The target is a bacterial glutaredoxin: MSNLYSKETYHLVLYSNPNCPYCQKVLHYLQKEGKSLPIKNTQDKKNKENLIKIGGKSQVPCLIINGEPLYESSQILEWLKTHKNAY

The starting binder is a nanobody, numbered sequentially along its chain: QVQLQESGGGLVQAGGSLRLSCAASGRTSSIVAMGWFRQAPGKEREFVAAIGRILGTTKYVDSVKGRFTISRDNSKNTVYLEMNSLKPEDTAVYYCGAAVRANAYYIEPSDYDYWGQGTQVTVSS

All structures and binding effects here come from computed models of the complex, not from measurements.

## Round 1: positions 54 and 105

What does I54→R + Y105→E do to the nanobody? Predicted binding is far weaker. In the parent sequence (the best design so far), binder I54 rests against target I65, and binder Y105 against target K53 and I54. The variant has no reliable placement, perhaps because both replacements put charge where nonpolar surfaces meet.

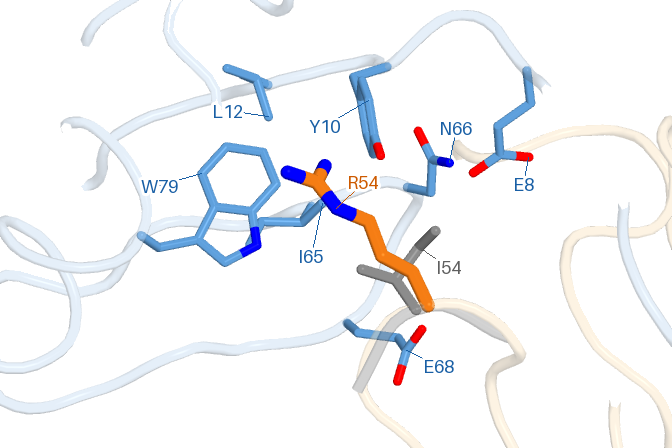
I54→R overlaid on the parent's pose near target Y10, I65 and E68, with the old side chain gray, the new one orange and target residues blue. The close-ups each come from a single predicted structure, whose polar contacts are dashed; the description keeps to bonds found in a majority of the models.

## Round 2: positions 53, 55 and 105

How does R53→H + L55→T + Y105→E fare? It ranks far worse. The parent's R53 and L55 hydrogen-bond through the backbone to target E68, and L55 also leans on target E68 and L70. Smaller, polar threonine may cover that patch poorly, but the model finds no dependable arrangement, and Y105 is gone too.

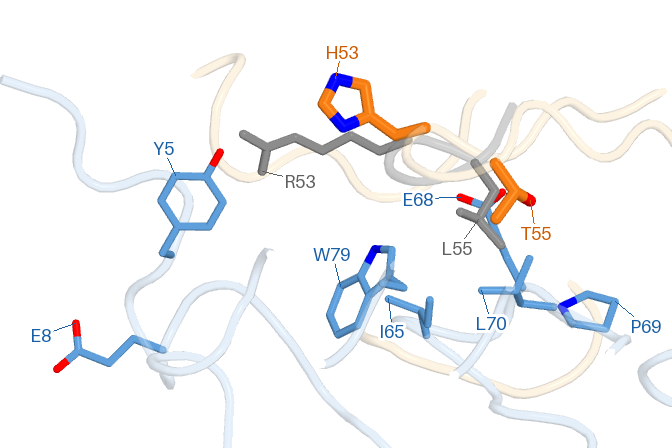
L55→T and R53→H near target E8, E68 and L70.

## Round 3: positions 33, 52 and 54

What about A33→Y + G52→A + I54→V? This is computed to be highly unfavorable. The parent's A33 has no steady contact, G52 only grazes target E68, and I54 touches target I65. Added bulk at 33 or 52 might distort the binding loops, though the variant's pose is too uncertain to tell.

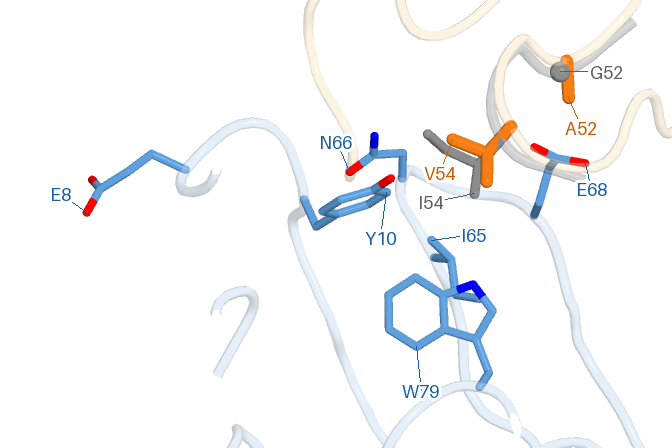
I54→V and G52→A near target Y10, I65 and E68.

## Round 4: positions 54 and 55

Is there room for I54→L + L55→K? The pair is predicted to diminish binding sharply, leaving no trustworthy pose. Leucine branches differently from isoleucine and may fit target I65 less well. Lysine could in principle pair with target E68, but it also brings charge toward nonpolar L70.

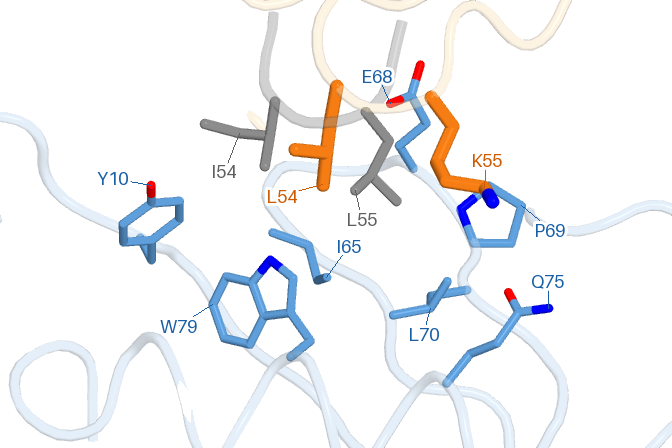
I54→L and L55→K near target I65, E68 and L70.

## Round 5: positions 29, 34 and 51

Does S29→G + M34→I + I51→V matter? It ranks about the same, and the parent sequence stays. The binder shifts on the target, but none of these positions makes steady contact before or after, which fits the neutral result.

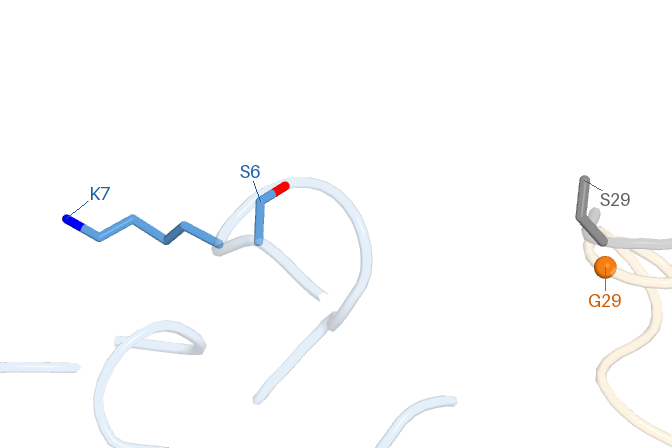
S29→G near target S6 and K7.

## Round 6: positions 52, 53 and 57

Where does G52→R + R53→L + T57→S lead? Predicted binding is weaker, and the pose becomes uncertain. All three sit in the binder's CDR2 loop by target E68, where T57 makes backbone and side-chain hydrogen bonds and also touches target P69. Serine keeps the hydroxyl, so crowding at 52 or the loss of R53 seems a likelier cause.

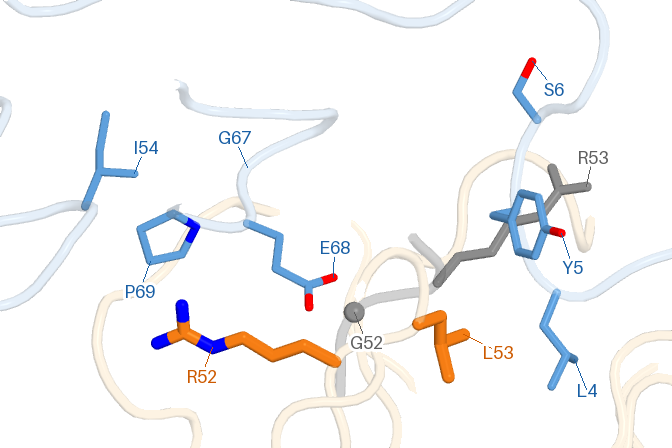
R53→L and G52→R near target G67, E68 and P69.

## Round 7: positions 51, 52 and 105

What follows from I51→E + G52→N + Y105→V? It is predicted to destabilize the complex severely, with no reliable pose remaining. Binder I51 makes no steady contact, but charge there could disturb the fold. Asparagine adds bulk near target E68, and valine lacks tyrosine's reach toward target K53 and I54.

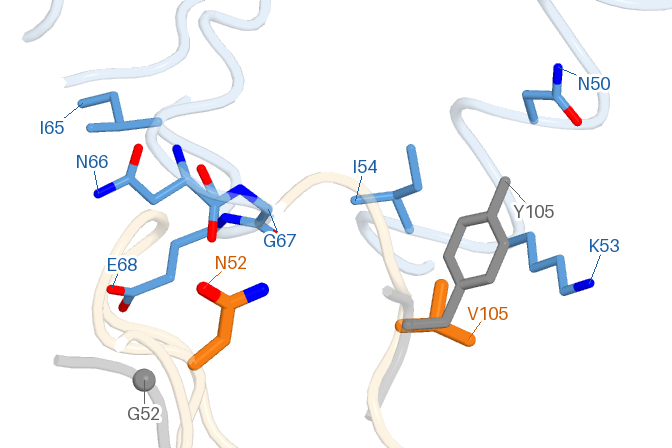
Y105→V and G52→N overlaid on the parent's pose near target K53, I54 and E68.

## Round 8: positions 52 and 57

Can the loop take G52→E + T57→N? The variant ranks far worse. Glutamate at 52 could repel target E68, while asparagine removes the hydroxyl that T57 offers that same residue. Both are inferences, since the new contacts cannot be trusted.

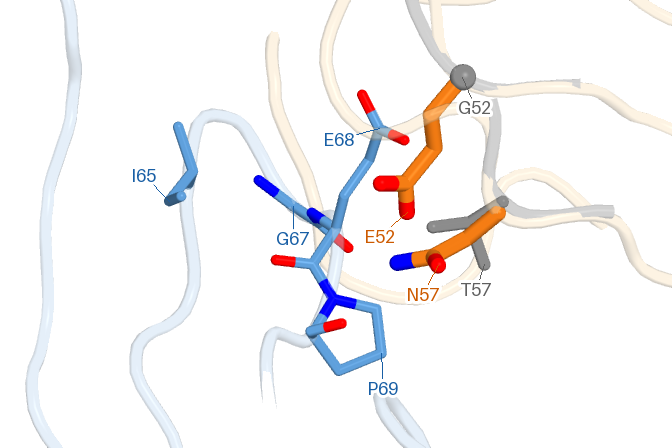
T57→N and G52→E overlaid on the parent's pose near target E68 and P69.

## Round 9: positions 52, 55 and 105

And G52→R + L55→M + Y105→N? Predicted binding is much weaker, without a settled pose. Methionine keeps a nonpolar group for target L70, but asparagine gives up the ring beside target K53 and I54. Positive and negative residues at 52 have now both accompanied losses, suggesting a problem of space more than charge.

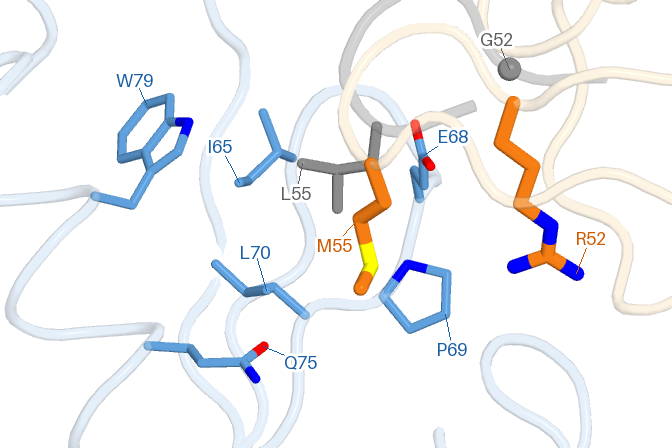
L55→M and G52→R near target E68, P69 and L70.

## Round 10: positions 52, 56 and 105

What comes of G52→N + G56→Y + Y105→E? The set is computed to be very unfavorable, and the binder cannot be placed with confidence. The parent's G56 bonds through its backbone to target E68. Losing both glycines may prevent the loop from bending around that residue, although the loss of Y105 could matter as much.

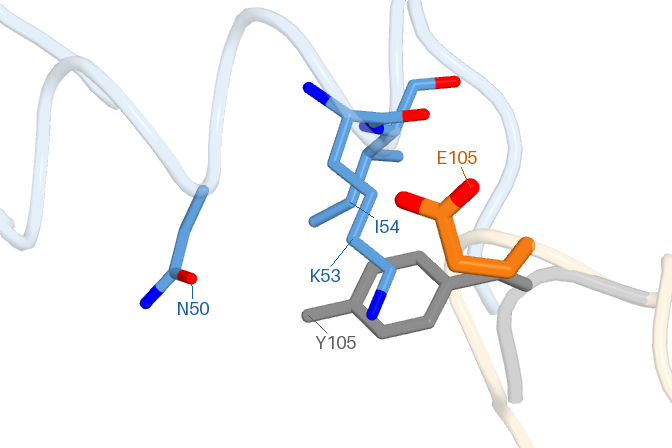
Y105→E overlaid on the parent's pose near target N50, K53 and I54.

## Round 11: positions 54, 101 and 106

How does I54→V + R101→K + Y106→F compare? It ranks better and becomes the parent sequence. The pose shifts, and V54 keeps the contact with target I65 and the backbone bond to E68 while adding target Y10 and N66. Losing the hydroxyl at 106 ends a hydrogen bond to target N66's backbone, and the ring now rests on target G67. Position 101 makes no steady contact either way.

Closer nonpolar fit may explain the gain, though no single replacement can claim it. Valine also appeared in round 3, so that loss probably involved its companions.

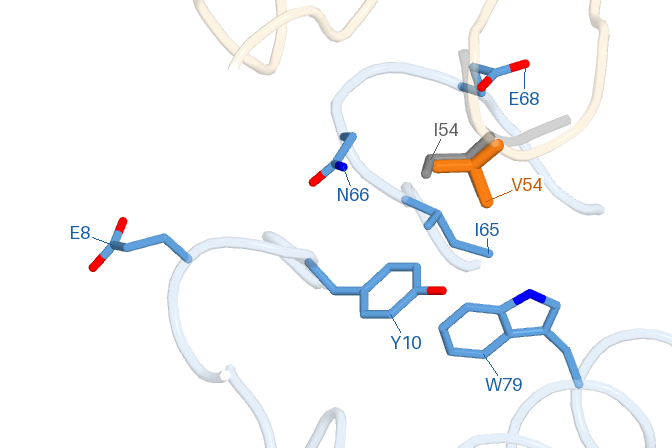
I54→V near target Y10, I65, N66 and E68.

## Round 12: positions 52, 54 and 103

What happens with G52→H + V54→K + N103→L? It is predicted to diminish binding greatly, and no dependable pose emerges. Lysine brings length and charge to where V54 nestles against target Y10, I65 and N66, and histidine may crowd position 52. The parent's N103 has no steady contact to lose.

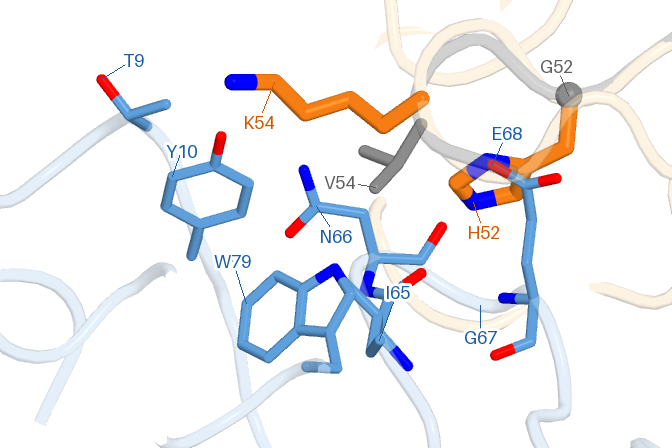
V54→K and G52→H overlaid on the parent's pose near target Y10, I65 and E68.

## Round 13: positions 104 and 107

Does A104→G + I107→T make a difference? Predicted binding is stronger, and both replacements are carried forward. Neither position, both in the binder's CDR3 loop, steadily touches the target before or after, so contacts do not explain the gain. An effect on loop shape is possible.

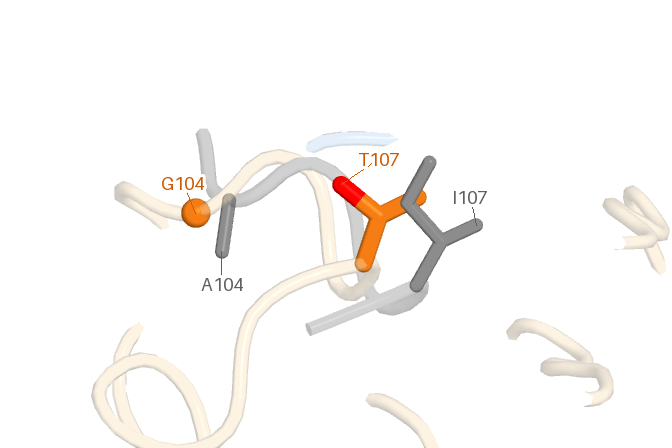
A104→G and I107→T, with no target residue close enough to be drawn.

## Round 14: positions 55 and 106

What is the effect of L55→F + F106→K? The pair ranks worse. F55 keeps leucine's contacts with target I65, E68 and L70, but K106 loses the ring's contact with target G67, and binder V54 parts from target Y10. Binder Y105 gains contact and a hydrogen bond with target N50, apparently too little to compensate.

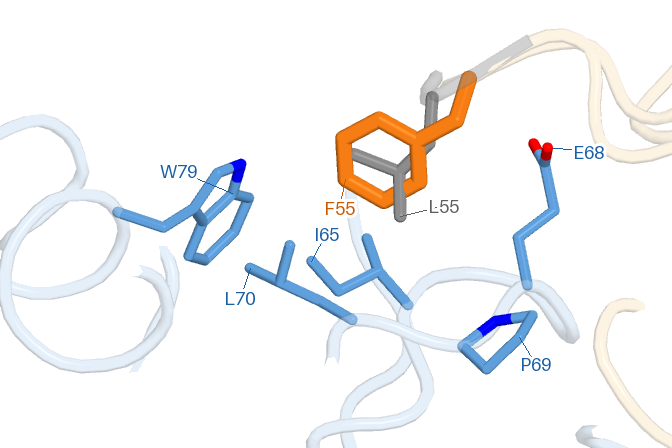
L55→F near target I65, E68 and L70.

## Round 15: positions 57, 102 and 103

How does T57→S + A102→D + N103→D turn out? It is predicted to stabilize the complex and becomes the parent sequence. D102 keeps alanine's contacts with target H11 and N66 and adds a hydrogen bond to H11, a natural partner for a carboxylate. S57 retains the bonds to target E68 but no longer presses against E68 and P69, while D103 makes no steady contact.

Elsewhere, binder K59 now bonds to target K53's backbone, and binder Y105 touches and bonds to target N50. These polar additions plausibly contribute together.

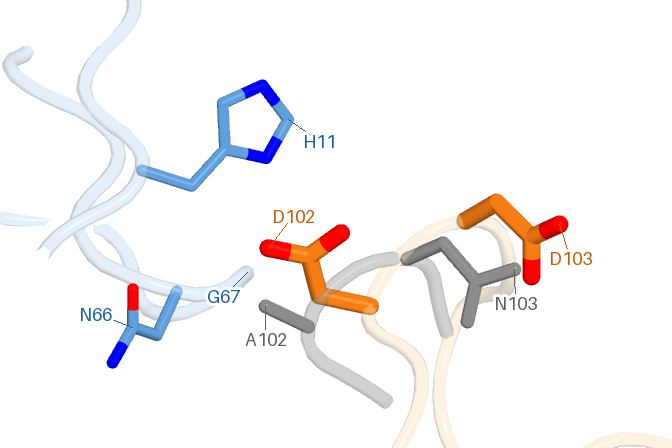
A102→D and N103→D near target H11, N66 and G67.

## Round 16: positions 56 and 106

What would G56→Q + F106→M change? It is computed to be unfavorable. Q56 preserves the backbone bond to target E68, but M106 only brushes target G67 and E68, and binder Y105 fits less closely against target N50. Binder R53 gains a salt bridge with target E8, yet that does not save the variant. As in round 14, a flexible chain seems a poor substitute for a flat ring over glycine.

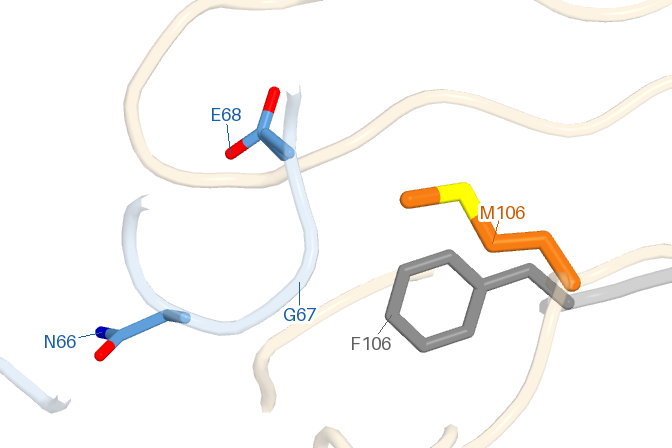
F106→M near target N66, G67 and E68.

## Round 17: positions 55, 56 and 102

What does L55→A + G56→L + D102→N bring? Predicted binding is far weaker, with no reliable pose. Alanine is probably too short to cover target I65, E68 and L70, and leucine may restrict the bend at 56. Asparagine could still bond to target H11, but lacks aspartate's charge.

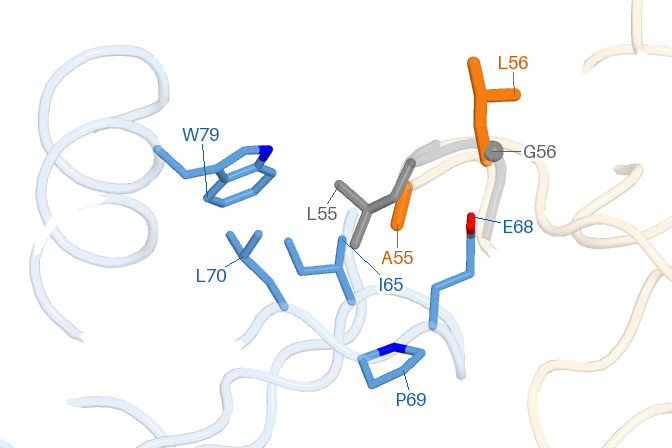
L55→A and G56→L overlaid on the parent's pose near target I65, E68 and L70.

## What this target wants

The best design combines the replacements from rounds 11, 13 and 15, ranks far better than the start and has a confidently predicted interface.

Its sequence is: QVQLQESGGGLVQAGGSLRLSCAASGRTSSIVAMGWFRQAPGKEREFVAAIGRVLGSTKYVDSVKGRFTISRDNSKNTVYLEMNSLKPEDTAVYYCGAAVKDDGYFTEPSDYDYWGQGTQVTVSS

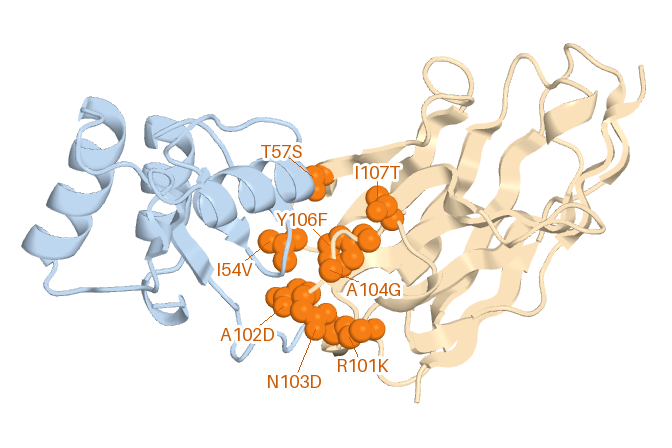
The final complex, with the target pale blue, the binder pale orange and side chains that differ from the start as orange spheres.

So what do the predictions favor? At the center is a CDR2 loop whose residues 53 to 57 make backbone hydrogen bonds to target E68. They favor glycine at 52 and 56, compact valine at 54 against target Y10, I65 and N66, leucine at 55 against I65, E68 and L70, and a small hydroxyl side chain at 57. Nearby, binder K59 bonds to the backbone of target K53 and I54, and binder V32 touches target N66.

In CDR3, they favor aspartate at 102 for target H11, tyrosine at 105 against the helix bearing target N50, K53 and I54, and an aromatic ring at 106 over target G67.

They argue against any side chain at 52, bulk at 56, charge at 54 or 55, a shortened side chain at 55, and loss of the rings at 105 or 106. Because every round combines replacements, each of these preferences is an inference from the pattern.